One glutamate near the target's N-terminus accepts hydrogen bonds from two loops of the starting nanobody at once. It sits on a patch of strands where acidic side chains mix with isoleucines and valines. The target is a Lachnospiraceae acyl-ACP--UDP-N-acetylglucosamine O-acyltransferase, or possibly one domain of it. Every structure and outcome here is a computed prediction, and none comes from an assay.

Target: MKEYEVIQEITNACGGSNVPQTTITEMELEDIEAYVKSKHPKDFDRAVREEMEDGGVKYTLALGAVTYKYVFNEI

Starting nanobody: DVQLVESGGGVVQPGGSLRLSCVASGYSVSGLSMGWYRQAPGKEREKVAHISILGTTSYADSAKGRFTISRDESKNTVYLQMNSLRPEDTAAYYCRALISVGLETYWGQGTLVTVSS

The predicted pose of the binder on its target:
Amino acid sequence: MKEYEVIQEITNACGGSNVPQTTITEMELEDIEAYVKSKHPKDFDRAVREEMEDGGVKYTLALGAVTYKYVFNEI
Amino acid sequence: DVQLVESGGGVVQPGGSLRLSCVASGYSVSGLSMGWYRQAPGKEREKVAHISILGTTSYADSAKGRFTISRDESKNTVYLQMNSLRPEDTAAYYCRALISVGLETYWGQGTLVTVSS
């Protein structure tokens, strides 16, 4: 178990507003990949993972008009 | 655009103290996940300290008990208080921020710390 700052951003290209929905939480996780998969069980194979320069991990799921982004920073 | 400007580096004797400052512009530090990193010549850059958007602090093992990260929203500044400095702390120190909207990251230019007897 490690503690993470978890930042989720949801962007919808369709609709009247381009303001993303952002959620910031702190949680203990054994496996950040499993966490993202639990949120997107049908679409996780489309997730793009990247290691950020600061040591954080980012997941991006582009699912048509809706894009989900997750950043995990170990705290 | 977010800009980060570090200051406070210098030359200090072993056992001495320095306080580094990272002044942010273009975004409030209350919406930034921020950290201090250092890179010594010939070595990889390493995280030293981090303060989350929600205010939780964390430290590398090499910094615990000696370094303190803090945030002053009124000055839009993040600090690294470095105490009990050792020669192995000699490095360029960089401030880094991740903004909560857009999830973009920014680096400062760095400030040099030299610990020498």

Numbering runs sequentially along each chain, following no antibody scheme. That glutamate is the target's Glu5. Each trial mutates the best binder so far, called the incumbent.

## Trial 1: G31S/V101R

Gly31 in CDR1 has no lasting target contact, while Val101 in CDR3 rests on the target's Pro20. Is G31S/V101R a gain, a loss or neutral for binding?

It is predicted to be neutral, so the incumbent stays. Ser31 remains uninvolved, Arg101 only grazes the target's Glu9, and the binder's Leu103 picks up the target's Tyr70. The Pro20 contact appears dispensable.

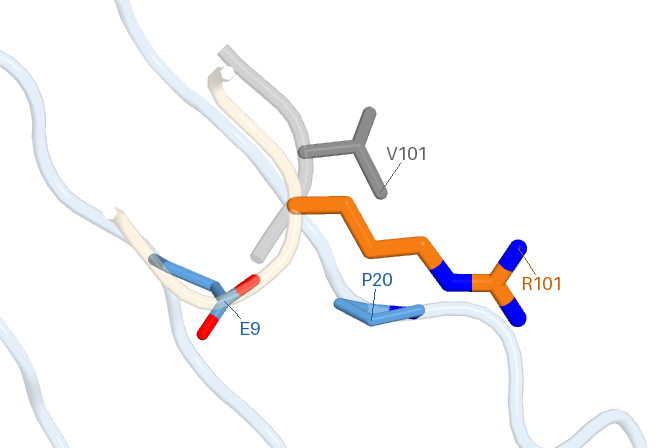
V101R beside the target's Glu9 and Pro20, with the old side chain gray, the new one orange and target residues blue. Only one of the repeated predictions is pictured each time, with dashes for its possible hydrogen bonds; a bond that most other predictions lack is treated as absent in the text.

## Trial 2: G31N/S100T

Gly31 changes again, along with CDR3's Ser100, which brushes the target's Ile7, Glu9, Thr22 and Ile24. What is the consequence of G31N/S100T for binding?

Essentially none is predicted, and neither mutation is kept. Asn31 finds no steady partner, and Thr100 only skims the target's Glu9, Thr22 and Ile24.

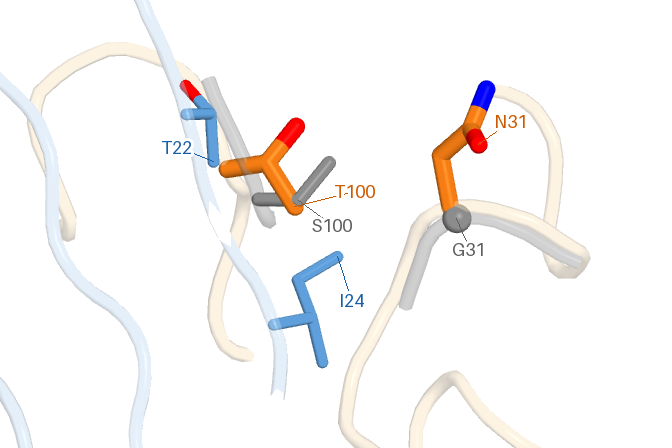
S100T and G31N, with the target's Thr22 and Ile24.

## Trial 3: T56I/S58T

In CDR2, Thr56 hydrogen-bonds to the target's Glu26, and both Thr56 and Ser58 lie against the target's Ile75. Would one expect T56I/S58T to bind less well than the incumbent?

Yes, much weaker binding is expected, and the pair is dropped. No reliable bound structure emerges. Isoleucine lacks the hydroxyl that served Glu26, a plausible cause, though Thr58 may contribute.

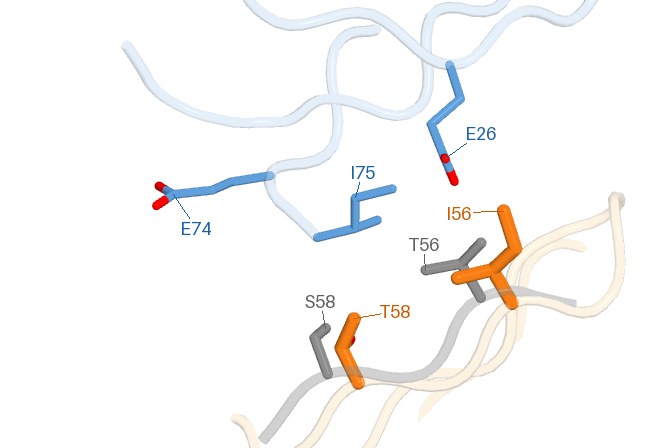
T56I/S58T, with the target's Glu26, Glu74 and Ile75.

## Trial 4: S52N/V101Y

CDR2's Ser52 touches the target's Glu5 and hydrogen-bonds to its Glu26, while Val101 sits on the target's Pro20. Does S52N/V101Y damage the interface?

Yes, predicted binding suffers badly, and the incumbent stands. The variant cannot be placed with confidence. Asparagine may fit poorly between the two glutamates, but the bulky tyrosine could also be responsible.

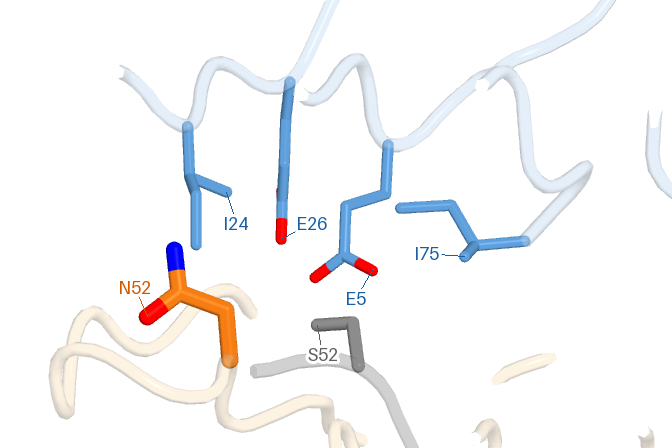
S52N, with the target's Glu5, Ile24, Glu26 and Ile75.

## Trial 5: S52T/I53V

Ser52 lies by the target's Glu5 and Glu26. Its neighbour Ile53 bonds through its backbone to that Glu5 and contacts the target's Ile7 and Ile24. Is a colleague right to suspect that S52T/I53V binds more poorly?

No, it is predicted to bind more strongly and becomes the incumbent. Thr52 keeps the Glu26 hydrogen bond and now nestles against the target's Glu5, Glu26 and Ile75. Val53 gives up Ile7 but retains its other contacts. Threonine probably helps by adding a methyl while preserving the hydroxyl, although the two mutations are not separated here.

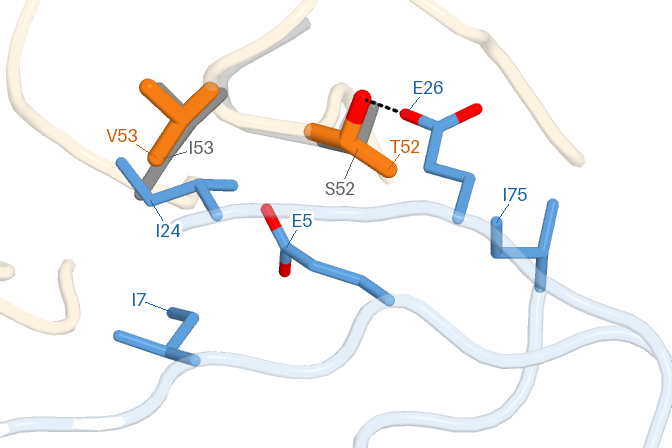
S52T/I53V, with the target's Glu5, Ile7, Ile24, Glu26 and Ile75.

## Trial 6: V53F/L54G

In CDR2, Val53 holds the target's Glu5 and Ile24, and Leu54 covers the target's Ile24 and Glu26. What happens to binding with V53F/L54G?

It is predicted to fall sharply, so both are discarded. Phe53 keeps the backbone bond and leans on the target's Glu5, Ile7 and Ile24, but Gly54 scarcely reaches Glu26. The ring apparently cannot make up for the missing leucine, and glycine may also loosen the loop.

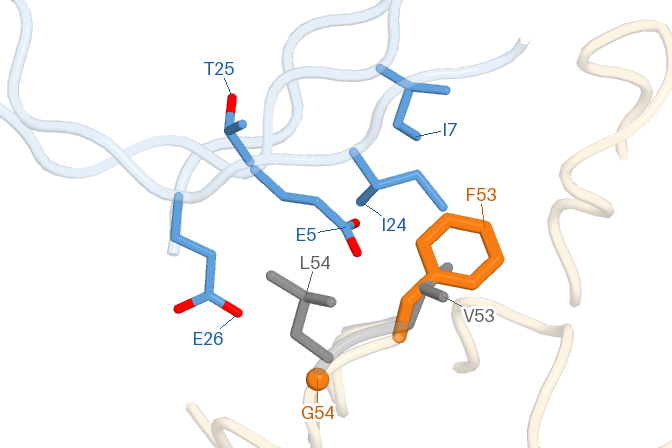
V53F/L54G, with the target's Glu5, Ile7, Ile24, Thr25 and Glu26.

## Trial 7: I99R/V101R

In CDR3, Ile99 has no steady partner, and Val101 now only brushes the target's Glu9 and Pro20. Does I99R/V101R count as a gain, a loss or neutral?

It is a predicted gain and takes over as incumbent. Contacts explain little, since Arg99 makes no lasting ones and Arg101 merely skims the target's Glu9, Val19, Pro20 and Thr22. Extra positive charge may suit this acidic surface, though V101R brought no gain alongside G31S.

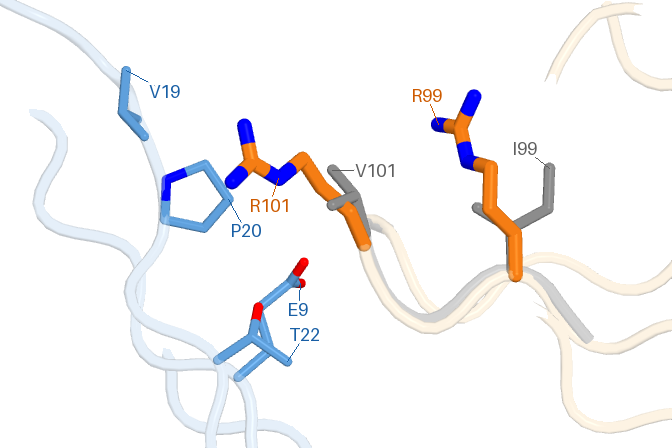
V101R and I99R, with the target's Glu9, Val19, Pro20 and Thr22.

## Trial 8: S58N/G102R

Ser58 touches the target's Ile75, and the backbone of CDR3's Gly102 hydrogen-bonds to the target's Glu9. How would one sum up the effect of S58N/G102R?

It is a steep predicted decline, and the incumbent remains. Both contacts survive, so they do not explain it. Position 102 may need glycine's backbone freedom, or Asn58 may fit poorly. Added positive charge is evidently no guarantee.

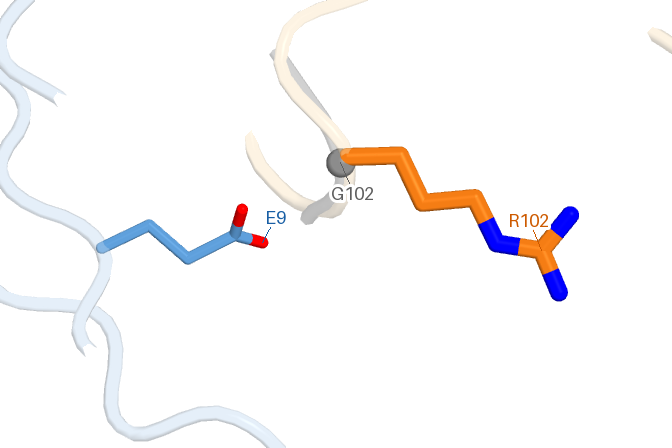
G102R, with the target's Glu9.

## Trial 9: T52K/L103D

Thr52 sits among the target's Glu5, Glu26 and Ile75, and CDR3's Leu103 lies on the target's Ile7, Lys69 and Val71. Should we anticipate weaker binding from T52K/L103D?

Yes, far weaker binding is anticipated, and the variant is set aside. The model finds no convincing arrangement. Aspartate would put a charge on a largely hydrophobic patch, while lysine may be too long for position 52.

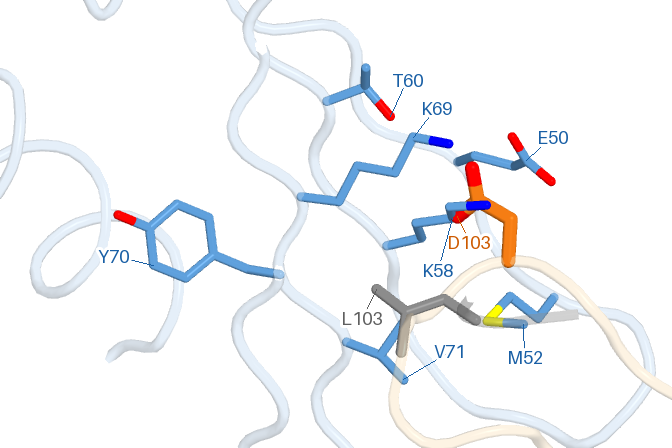
L103D laid onto the earlier design's pose, with the target's Glu50, Met52, Lys58, Thr60, Lys69, Tyr70 and Val71.

## Trial 10: V53K/T57L

Val53 bonds through its backbone to the target's Glu5 and rests on its Ile24, whereas CDR2's Thr57 has no regular contact. Does V53K/T57L harm the interface?

Yes, modelled binding suffers greatly, and neither mutation is kept. No dependable complex is obtained. A charged lysine probably sits badly against Ile24, though Leu57 could disturb the loop itself.

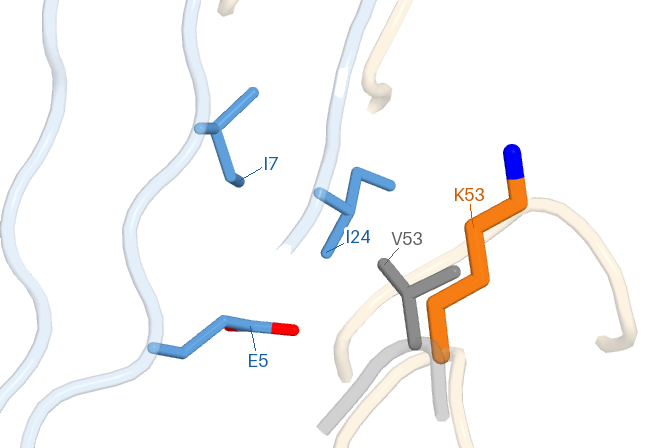
V53K, with the target's Glu5, Ile7 and Ile24.

## Trial 11: L98F/S100K

In CDR3, Leu98 contacts the target's Val71, and Ser100 skims the target's Ile7, Glu9, Thr22 and Ile24. Is it true that L98F/S100K binds more poorly than the incumbent?

Yes, by a wide predicted margin, so it is dropped. Yet Phe98 reaches the target's Ile7, Met52 and Val71, Lys100 meets its Ile24, and the binder's Thr105 bonds to the target's Asp54. The binder's Thr52 stops packing against Glu26, suggesting that added bulk shifts the fit.

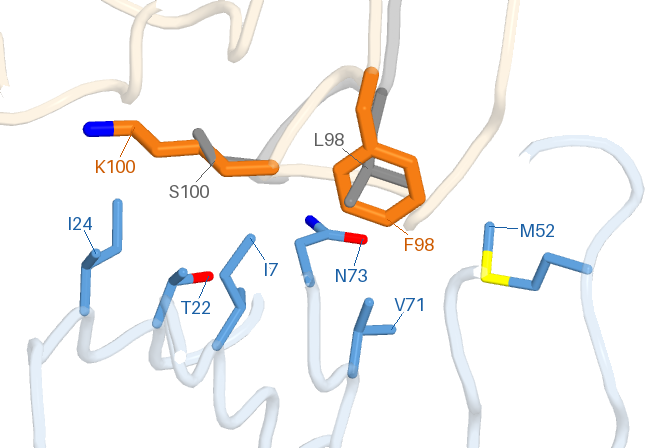
L98F/S100K, with the target's Ile7, Thr22, Ile24, Met52, Val71 and Asn73.

## Trial 12: V29L/S100T

CDR1's Val29 has no steady target contact, and Ser100 only brushes the target around Ile7 and Ile24. Where does binding go with V29L/S100T?

It is predicted to rise, making this the new incumbent. Thr100 settles on the target's Ile7, while Leu29 stays out of contact. The binder's His50 gains a hydrogen bond to the target's Glu5, and its Thr105 bonds to and rests against the target's Asp54. Threonine's methyl plausibly suits Ile7, but S100T with G31N was neutral, so Leu29 or the earlier mutations may matter.

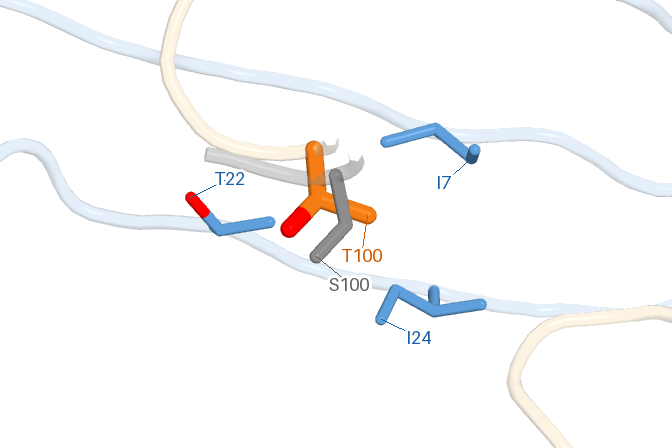
S100T, with the target's Ile7, Thr22 and Ile24.

## Trial 13: S58G/L103G

Ser58 meets the target's Ile75. Leu103 covers the target's Ile7, Lys69 and Val71, and its backbone now bonds to the target's Lys58. Is S58G/L103G a gain, a loss or neutral?

It is a large predicted loss, and the incumbent stays. Gly58 loses contact, and Gly103 only grazes the target. Neighbours compensate in part, with the binder's Gly102 taking over the Lys58 bond, but His50 lets go of the target's Glu5. Removing both side chains probably strips away too much packing.

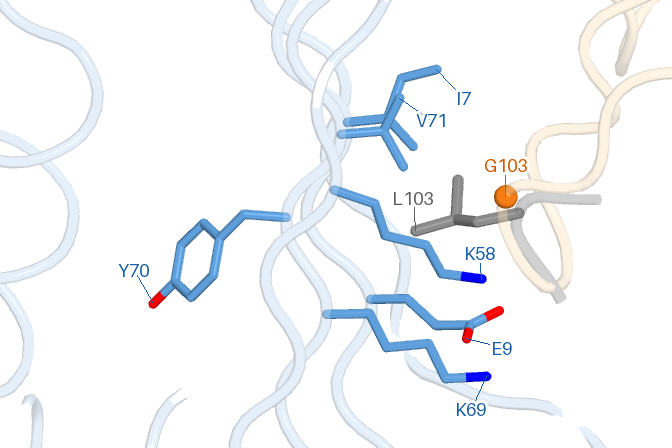
L103G, with the target's Ile7, Glu9, Lys58, Lys69, Tyr70 and Val71.

## Trial 14: T52S/T100S

Thr52 contacts the target's Glu5, Glu26 and Ile75, and Thr100 its Ile7. What does restoring both serines with T52S/T100S do to binding?

It brings a marked predicted decline, so the threonines stay. Ser52 keeps its hydrogen bond but no longer packs against Glu26 or Ile75, while Ser100 still meets Ile7. The binder's His50 and Thr105 lose their bonds to the target's Glu5 and Asp54. At least one of the two methyl groups seems to help seat the binder.

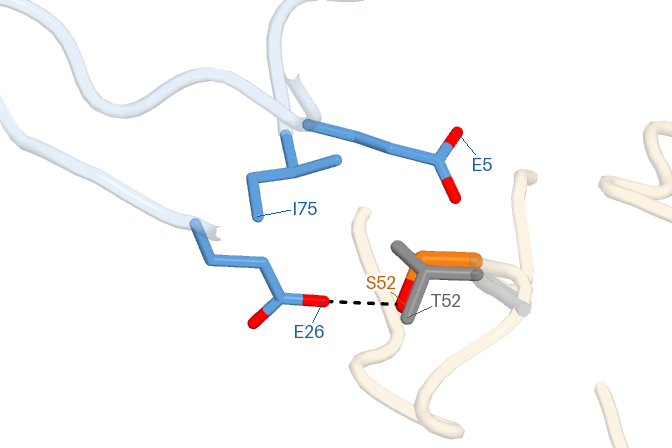
T52S, with the target's Glu5, Glu26 and Ile75.

## Trial 15: H50F/T100Y

CDR2's His50 hydrogen-bonds to the target's Glu5, and Thr100 lies on its Ile7. Would one expect H50F/T100Y to fall short of the incumbent?

Yes, much weaker binding is expected, and it is not kept. Phe50 cannot make that bond and instead meets the target's Asn73 and Ile75. Tyr100 spreads over the target's Ile7, Thr22 and Ile24. The binder's Leu98, Arg101 and Leu103 each lose a contact, suggesting that the rings displace CDR3.

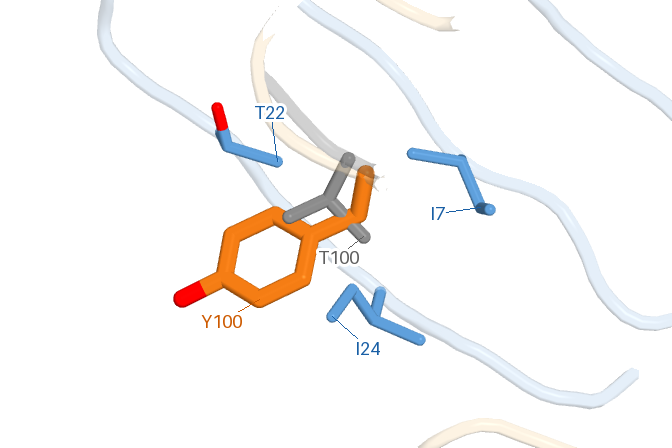
T100Y, with the target's Ile7, Thr22 and Ile24.

## Trial 16: L98P/G102F

Leu98 rests on the target's Val71, and Gly102 makes its backbone bond to the target's Glu9. Does L98P/G102F hurt the interface?

Yes, predicted binding suffers severely, and the incumbent holds. No trustworthy binding geometry is found. Introducing proline and removing glycine both restrict the backbone, so either could distort CDR3.

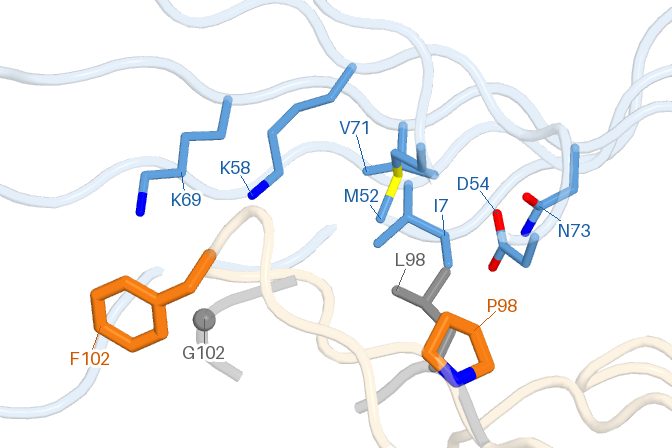
G102F and L98P laid onto the earlier design's pose, with the target's Ile7, Met52, Asp54, Lys58, Lys69, Val71 and Asn73.

## What the target wants

The best design comes from trial 12 and carries V29L/S52T/I53V/I99R/S100T/V101R. Its interface is modelled with confidence, and it is predicted to bind far better than the start.

Final nanobody: DVQLVESGGGVVQPGGSLRLSCVASGYSLSGLSMGWYRQAPGKEREKVAHITVLGTTSYADSAKGRFTISRDESKNTVYLQMNSLRPEDTAAYYCRALRTRGLETYWGQGTLVTVSS

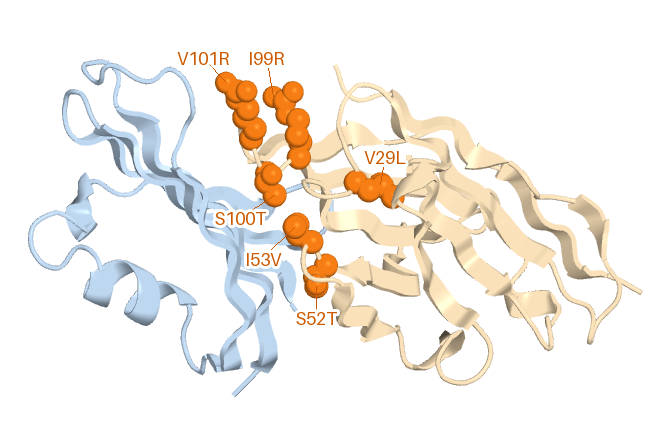
The whole final complex, with the target pale blue, the binder pale orange and side chains that differ from the start as orange spheres.

The predictions favor compact hydrogen-bond donors facing the target's glutamates. The binder's Ser33, His50 and Val53 backbone serve Glu5, Thr52 and Thr56 serve Glu26, and the Gly102 backbone serves Glu9.

They also favor medium-sized aliphatic groups on the hydrophobic patches. The binder's Val53 and Leu54 cover the target's Ile24, Thr100 and Leu103 cover Ile7, and Leu98 and Leu103 cover Val71. The target's Ile75 takes the small Thr52 and Ser58.

The target's acidic Glu53 and Asp54 are met by the binder's Arg45, Arg96, Tyr37, Thr105 and Trp107, none of which is tested by mutation. Arginines suit the binder's peripheral positions 99 and 101, with Arg101 finally bonding to the backbone of the target's Asn18.

Since mutations come in pairs, individual blame is uncertain. Still, the predictions argue against aromatic rings or new charges at the packed positions, against trading Leu54 or Leu103 for glycine, and against replacing Gly102. They favor a close fit of modest side chains over simply touching more of the target.